A binder for this site on the CMP domain of the human DNA-binding protein SATB2 had to cover exposed aliphatic and aromatic side chains while accommodating the aspartates and the arginine beside them. Nonpolar surface gains from being shielded from water, whereas charged groups are costly to bury without a partner. The binder was an antibody Fv, mutated in steps that each began from the best design so far. All structures and effects on binding were computed rather than measured.

Target sequence: GLMIPVFCVVEQLDGSLEYDNREEHAEFVLVRKDVLFSQLVETALLALGYSHSSAAQAQGIIKLGRWNPLPLSYVTDAPDATVADMLQDVYHVVTLKIQLQS

Starting design: VH: QITLKESGPTLVKPTQTLTLTCTFSGFDIRKKIVVASWIRQPPGKALEWLASIYLNNATENNPSLKSRLTVTKDTSKNQVVLTMTNMDPVDTATYYCARDLDGGLEQEVFAVWGQGTLVTVSS VL: DIQMTQSPSSLSTSVGDRVTITCRASQGINNYLAWYQQKPGKAPKLLIYAASSLQSGVASRFSGSGSGTDFTFTISSLQPEDVATYFCQQGYRAPFTFGQGTKLEIK

Co-folded model of the target and the binder:
């Protein structure tokens, strides 16, 4: 199809103390194949219903299989690389970890 | 079609440093999660994995070669480079570069191989 | 290091016969086992990965099974073009290691 499922874990850092307030929202997000890889975090957050301002400011790291998580810029520096270019063959072992700050 | 081609010297003298280049064609290595590996095969003998290069230039080297190996990527040239120091006649082999099946994310499987280049180490 | 032991080291059989080659790992490797075909003067060709998954473009007469330490590669009906040396390879833990190979010939 035209979409790739990306497993996203969104962690809210602000607002609550040490109780059960380290909530993570974990779900698959469908992302269009032609979305630029550099825009993956923002696109995923918008699809999950976060505000444009939060989505535009968020940073994320990507867990690829057995390797340590990396910032997305460490995966590729090609400005025209798409989500499909990078993830189409490996999305089943990918986790996008996003940290939000208020 | 993705293809790989090894290039470099075919004859080196003992103690010299070997540099081999693997050139990728058919795609831009910046636009794939690319794991490239070097494997060698002495004449008539089994294959031996030498090294792999992963995302962010992280590498794994076969410990039997005692850090004689360096693998780097030059993404602007679509290349991966193997350097092997202190060559010895026992290092005579066909050297292959290979691309791993799924970027090596779960397991190492060598899906696409270059044609190989024979390197002879002799005085 | 994980040692890969293949059996037999050579095999001679007839066109149409079923061929079975085994590979044993010295420790558990889950299903991270690949099989390759290599003809003289050529690079290896991937046939099977993840113990039993057939690589794209590979004939259906080739198959693999097993997990843990014991693995089997099968050619259901040997064809003349299958004359080659076959290698298993573990992809579980570095150093990634190959079996010594099985040379397959036709009687």
């Amino acid at each position: 199809g035209l979409m790739i499922p990306v497993f996203c874990v969104v962690e809210q850092l602000d607002g609550s103390l040490e109780y059960d307030n380290r909530e993570e929202h974990a779900e698959f997000v469908l992302v269009r194949k032609d979305v630029l890889f550099s825009q993956l975090v923002e696109t995923a957050l918008l699809a999950l219903g976060y505000s444009h301002s939060s989505a535009a400011q968020a940073q994320g790291i990507i867990k690829l299989g057995r390797w340590n998580p990396l910032p997305l810029s460490y995966v590729t520096d090609a400005p025209d690389a798409t989500v499909a270019d990078m993830l189409q063959d490996v999305y089943h072992v990918v986790t996008l970890k996003i940290q939000l700050q208020s | 079609q993705i293809t790989l081609k090894e290039s470099g010297p075919t004859l080196v003298k003992p103690t010299q440093t070997l540099t081999l280049t693997c050139t990728f064609s058919g795609f831009d290595i910046r636009k794939k999660i690319v794991v490239a590996s070097w494997i060698r095969q002495p004449p008539g003998k089994a294959l031996e994995w030498l090294a792999s290069i992963y995302l962010n230039n992280a590498t794994e080297n076969n410990p039997s070669l005692k850090s004689r190996l360096t693998v780097t990527k030059d993404t602007s040239k679509n290349q991966v480079v193997l350097t092997m120091t202190n060559m010895d006649p026992v290092d005579t082999a066909t050297y292959y570069c290979a691309r791993d099946l799924d970027g090596g994310l779960e397991q190492e499987v060598f899906a696409v191989w270059g044609q190989g280049t024979l390197v002879t180490v002799s005085s | 290091d994980i040692q890969m032991t293949q059996s037999p080291s050579s095999l001679s059989t007839s066109v149409g016969d079923r061929v079975t080659i085994t590979c044993r790992a010295s420790q558990g490797i889950n299903n991270y086992l690949a099989w390759y075909q290599q003809k003289p003067g050529k690079a290896p060709k991937l046939l099977i990965y993840a113990a039993s998954s057939l690589q794209s473009g590979v004939a259906s007469r080739f198959s693999g099974s097993g997990s843990g330490t014991d693995f089997t590669f099968t050619i259901s009906s040997l064809q003349p073009e299958d004359v080659a040396t076959y290698f298993c390879q573990q992809g579980y833990r570095a150093p990634f290691t190959f079996g010594q190979g099985t040379k397959l010939e036709i009687k």

Binder residues carry the prefix H: (heavy chain) or L: (light chain), and target residues have none. Numbering is sequential along each chain and follows no antibody scheme.

In the starting model, H:I33, H:V35, H:Y54, H:L55 and H:L105 covered a hydrophobic patch formed by L64, W67, L70, V90 and V93. Around it, salt bridges joined H:K31 to D80, H:K32 to D89 and H:E108 to R66.

In step 1, under H:L55→P + H:E106→D, predicted binding was preserved. Proline kept the leucine's contact with L64 but gave up W67 and L70, and the shorter aspartate left V93. Backbone hydrogen bonds to R66 also disappeared. New packing of H:I33 against V75 and V90 may have compensated. Neither mutation was kept.

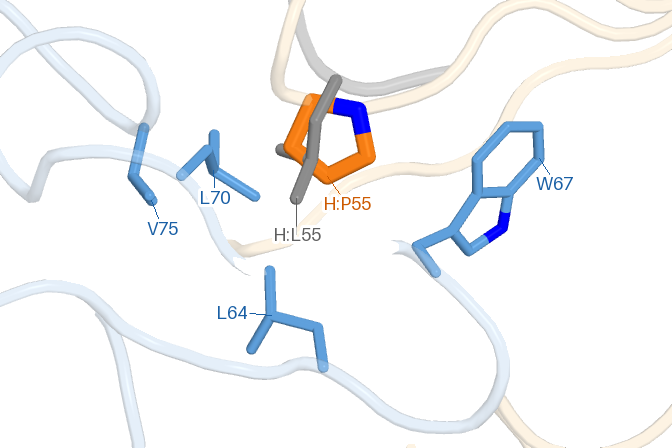
H:L55→P is shown with the old side chain in gray, the new one in orange and target residues L64, W67, L70 and V75 in blue. These views use one predicted model apiece and draw its polar contacts as dashes; the text goes by what most predictions agree on, which may be fewer bonds.

In the H:G104→E variant of step 2, predicted recognition of the target was far better. The glycine backbone had hydrogen-bonded to R66, whereas the glutamate made no lasting target contact. Elsewhere, H:I33 reached V75, H:L55 reached Y74, and the framework residue H:T75 hydrogen-bonded to D77. The benefit therefore seemed indirect, perhaps because replacing a flexible glycine reshaped CDR-H3 and adjusted the pose. This became the best design so far.

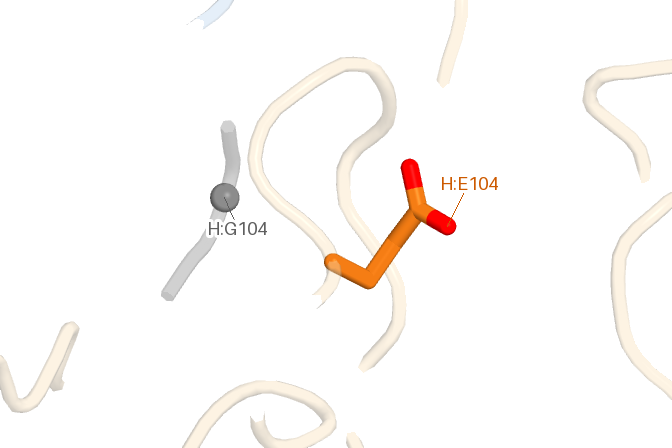
H:G104→E is shown with the old binder laid onto the new pose and no target residue near enough to draw.

After H:K31→R + H:Y54→I + H:D100→E in step 3, the binder was predicted to bind slightly tighter. In CDR-H1, arginine retained the lysine's salt bridge to D80 and also paired with D85, as its broad guanidinium group allows. H:I54 lay against L64 and W67, where tyrosine had met W67 and L70, and H:100 stayed off the target. The H:G103 backbone gained a hydrogen bond to H92, while H:N56 lost hold of Y74. The mutations were carried forward together, their separate contributions unresolved.

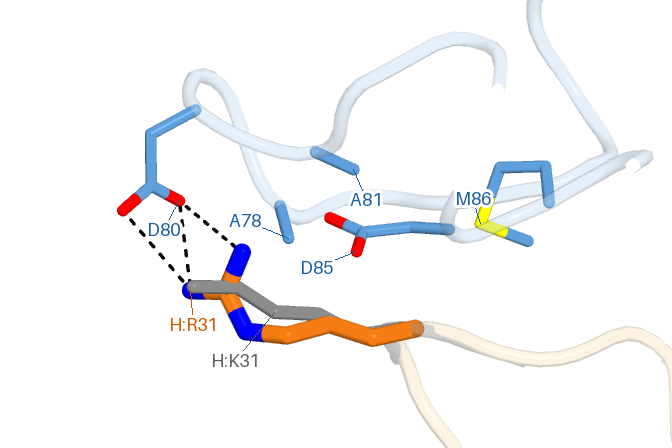
H:K31→R is shown with target residues A78, D80, A81, D85 and M86.

Under H:R31→K + H:G103→S in step 4, modelled binding was essentially unchanged. Lysine paired with D80 but no longer with D85, and serine lost the glycine's backbone bond to H92, only grazing D89. Neither lost interaction appeared essential, although a new contact between H:E106 and V93 may have helped. The variant was set aside.

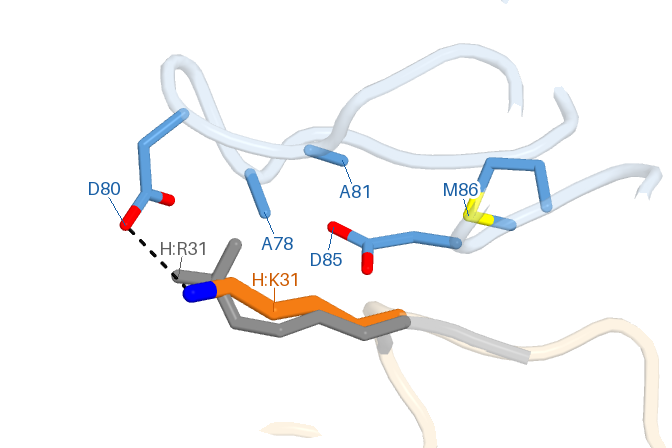
H:R31→K is shown beside target residues A78, D80, A81 and D85.

In the H:R30→N + H:N57→F + H:G103→K variant of step 5, computed recognition was intact. H:N30 kept the backbone bond to T76 and traded packing against A78 for hydrogen bonds to T76 and D77. H:F57 touched L70 as well as Y74, and H:K103 retained the backbone bond to H92. These added contacts brought no net advantage, possibly because exposed polar groups bond about as well to water, and the mutations were dropped.

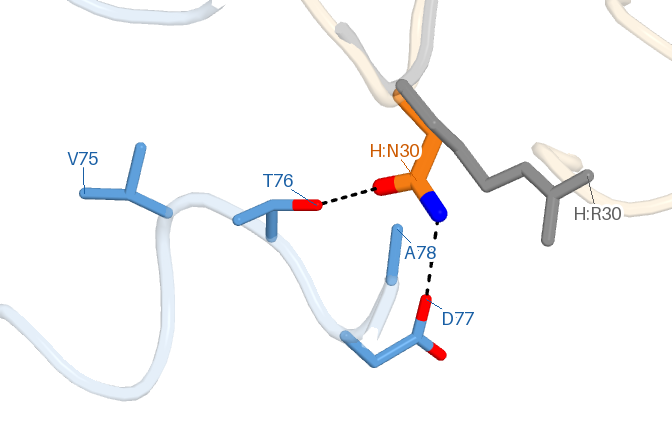
H:R30→N is shown next to target residues V75, T76, D77 and A78.

After H:I33→L + H:I54→M in step 6, the binder was expected to bind as before. Leucine met the same L64, V75 and M86 as its predecessor, and methionine still covered L64 and W67. Nonpolar character seemed to matter more here than exact shape. The best design so far kept its isoleucines.

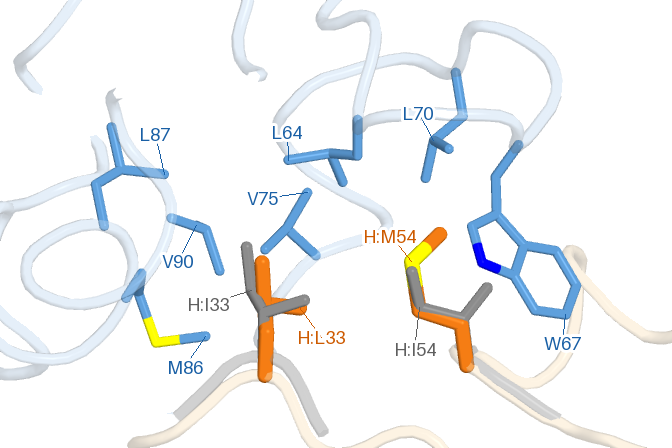
H:I33→L + H:I54→M is shown among target residues L64, W67, V75 and M86.

In step 7, under H:R31→N + H:T59→W, predicted binding was impaired. Neutral asparagine still touched D85 but could not replace the salt bridges to D80 and D85. Tryptophan, like the threonine before it, only brushed W67, and H:A58 lost contact with L70. Removal of the positive charge was the likelier cause, though it was not tested alone. Both mutations were rejected.

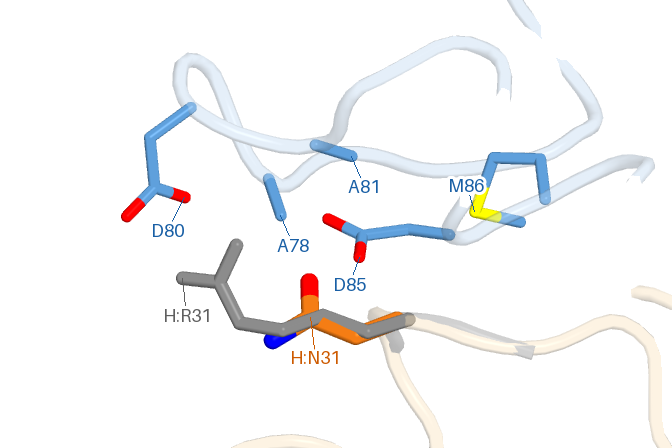
H:R31→N is shown with target residues A78, D80, A81 and D85.

In the H:E60→W variant of step 8, modelled recognition was maintained. The CDR-H2 glutamate had formed a salt bridge with R66 and rested against W67, and tryptophan packed against both residues. R66 also gained hydrogen bonds to the backbones of H:E106, L:G91 and L:Y92, which plausibly made up for its lost ionic partner. H:E60 stayed in place.

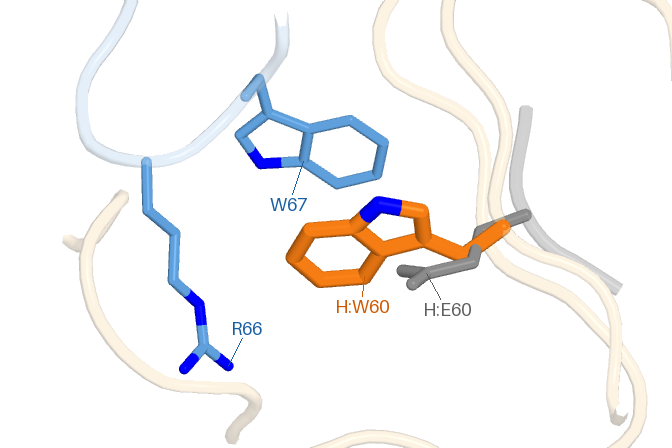
H:E60→W is shown beside target residues R66 and W67.

After H:R31→M + H:S52→Y + H:E108→Y in step 9, the binder was predicted to bind far more loosely. Methionine touched D80 and A81 but offered the aspartates no charge. H:Y108 turned to W67 in place of the glutamate's salt bridge with R66, and H:E60 lost its bridge to R66 too. H:Y52 scarcely reached W67, against which serine had packed. Losing charge pairing in separate regions at once probably explained the size of the decline. The variant was discarded.

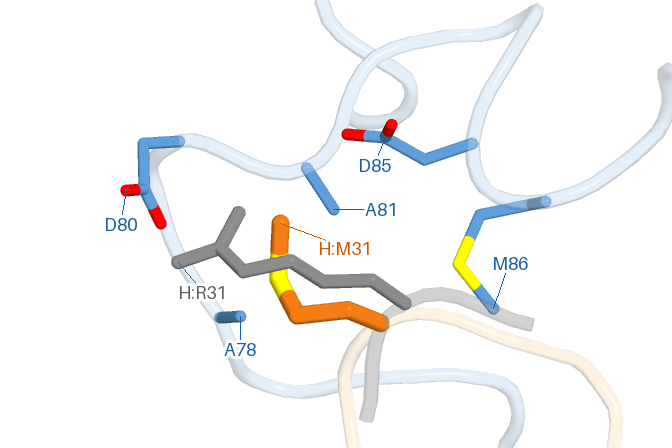
H:R31→M is shown near target residues A78, D80, A81 and D85.

Under H:N56→L + L:R93→S in step 10, computed binding was slightly improved. H:N56 had made no stable target contact, whereas leucine lay along Y74, T76 and D77 and restored a main-chain hydrogen bond with Y74. H:R30 and H:T75 also settled against D77, and H:I33 against V90. Neither residue at L:93 engaged the target, so the leucine was the more plausible contributor, although no variant isolated it. Both mutations entered the best design so far.

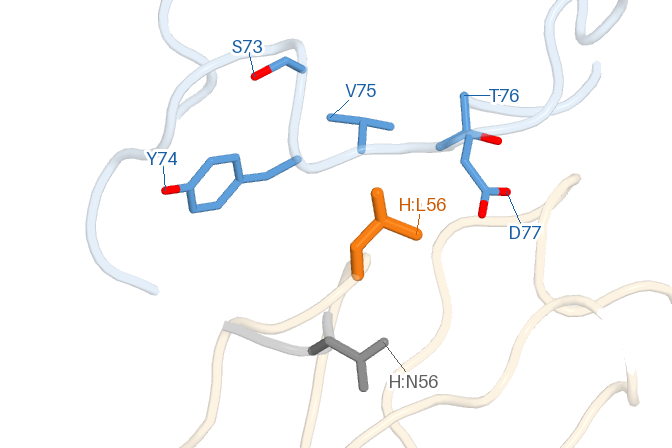
H:N56→L is shown along target residues S73, Y74, V75, T76 and D77.

In the H:I54→L + H:L55→G + H:E106→D variant of step 11, predicted recognition was intact. H:L54 still covered L64 and W67, but glycine surrendered nearly all the packing of H:L55 against L64, L70, Y74 and V75. H:D106 exchanged a contact with G65 for a hydrogen bond to the R66 backbone. The contacts did not fully explain why removing the leucine cost so little. Nothing was carried forward.

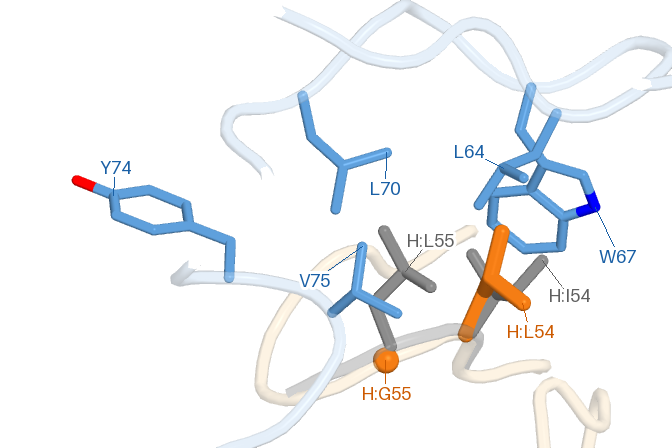
H:I54→L + H:L55→G is shown with target residues L64, W67, L70, Y74 and V75.

After H:R31→Y + H:I54→S + H:L105→Y in step 12, the binder was expected to bind more loosely. H:Y31 hydrogen-bonded to D80 in place of the arginine's salt bridges. The small, polar H:S54 lost L64, H:Y105 kept its backbone bond with R66 but lost V93, and H:I33 withdrew from L64 and M86. Weaker charge pairing, thinner hydrophobic coverage or both could have been responsible. The mutations were not retained.

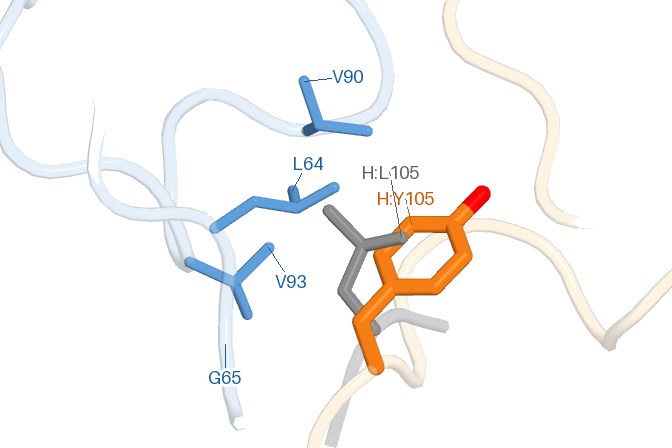
H:L105→Y is shown among target residues L64, G65, V90 and V93.

In step 13, under H:N57→D + H:E106→D + L:Q55→H, modelled binding was impaired. H:D57 still touched Y74, H:D106 again left G65 to bond with the R66 backbone, and L:55 remained out of contact. These local changes offered no clear explanation, but packing was lost elsewhere, between H:R30 and D77, H:I33 and V90, and H:L55 and Y74. The best design so far was unchanged.

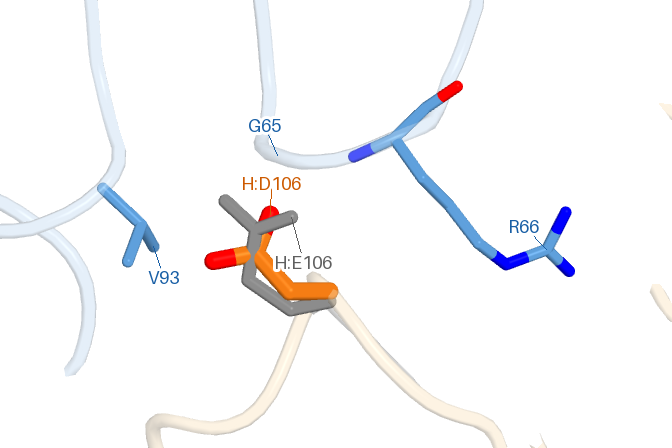
H:E106→D is shown near target residues G65, R66 and V93.

In the H:L55→M variant of step 14, computed recognition was about the same. Methionine preserved the contacts with L64, L70 and V75 but not Y74, while the neighboring H:L56 gained V75. A flexible nonpolar side chain apparently served this surface about as well as leucine, which was retained.

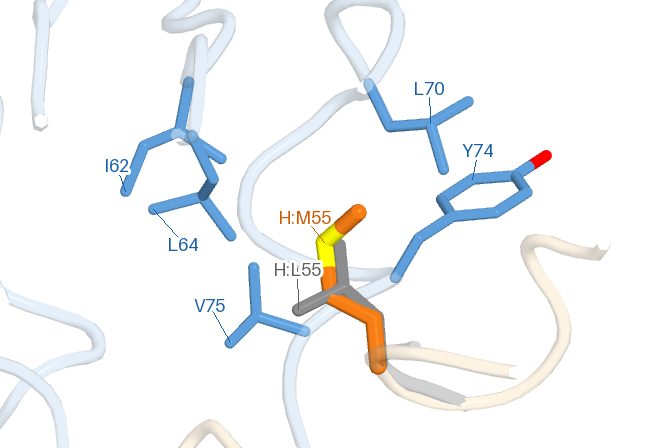
H:L55→M is shown with target residues I62, L64, L70, Y74 and V75.

After H:R30→Y + H:L55→V in step 15, the binder was predicted to bind as before. H:Y30 lost the arginine's packing against D77 and A78 but kept the hydrogen bond to T76, which came from the backbone and so needed no particular side chain. The shorter valine held L70, Y74 and V75 without reaching L64. Neither mutation was adopted.

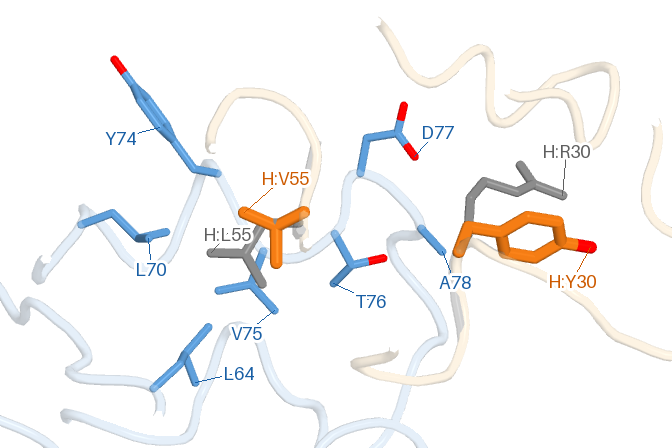
H:R30→Y + H:L55→V is shown with target residues L64, L70 and Y74 through A78.

Under H:L55→Y + H:N57→F in step 16, predicted binding was preserved. Tyrosine kept L64, L70 and V75 and exchanged Y74 for W67, while phenylalanine touched Y74 as asparagine had. H:I33, H:S52 and H:I54 lost contact with V90, W67 and L64, respectively, suggesting that the rings mostly redistributed the packing. The variant was set aside.

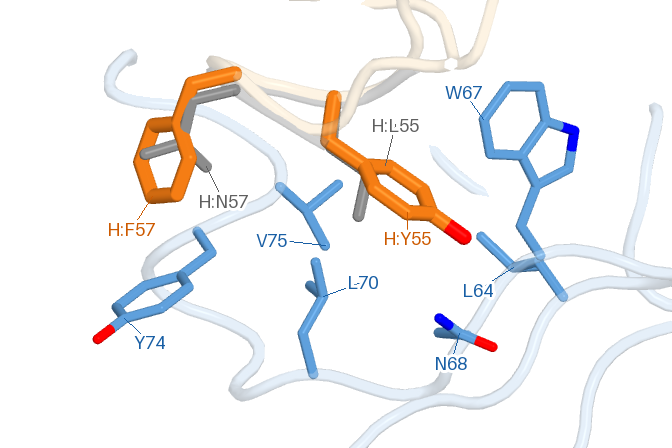
H:L55→Y + H:N57→F is shown beside target residues L64, W67, L70, Y74 and V75.

In the H:N57→E variant of step 17, modelled recognition was intact. Glutamate rested against Y74 just as asparagine had. H:R31 lost its salt bridge to D85 while remaining paired with D80, which suggested, as in step 4, that the D85 bridge was dispensable. H:N57 was kept.

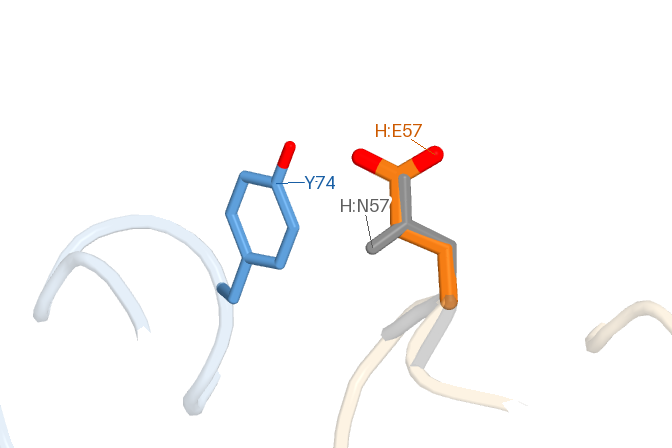
H:N57→E is shown next to target residue Y74.

The best design overall was the one from step 10, carrying H:K31→R + H:Y54→I + H:N56→L + H:D100→E + H:G104→E + L:R93→S. It was predicted to bind far better than the starting design, and its interface was modelled with confidence.

Final design: VH: QITLKESGPTLVKPTQTLTLTCTFSGFDIRRKIVVASWIRQPPGKALEWLASIILLNATENNPSLKSRLTVTKDTSKNQVVLTMTNMDPVDTATYYCARELDGELEQEVFAVWGQGTLVTVSS VL: DIQMTQSPSSLSTSVGDRVTITCRASQGINNYLAWYQQKPGKAPKLLIYAASSLQSGVASRFSGSGSGTDFTFTISSLQPEDVATYFCQQGYSAPFTFGQGTKLEIK

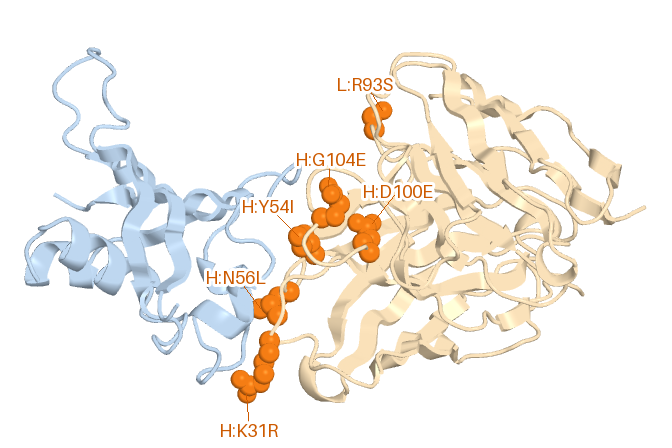
The whole final complex is shown with the target in pale blue, the binder in pale orange and the side chains that differ from the start as orange spheres.

Taken together, the predictions favored a hydrophobic heavy-chain surface bordered by complementary charges. Nonpolar side chains at H:33, H:54 and H:105 covered L64 and, between them, W67, V75, M86, V90 and V93, while leucine at H:56 lay along Y74, T76 and D77. At the border, the favored arrangement placed arginine or lysine at H:31 against D80, with H:E108 facing R66 and H:K32, which was never varied, facing D89. The largest gain came from glutamate in place of glycine at H:104, apparently through loop shape rather than contact.

The models were permissive at H:30 and especially H:55, and accepted tryptophan for glutamate at H:60, but extra aromatic bulk at these positions brought no benefit. What they argued against most consistently was a neutral residue at H:31, particularly alongside lost salt bridges to R66 or reduced coverage of L64. Every variant without that positive charge was predicted to bind more weakly, although each also carried other mutations.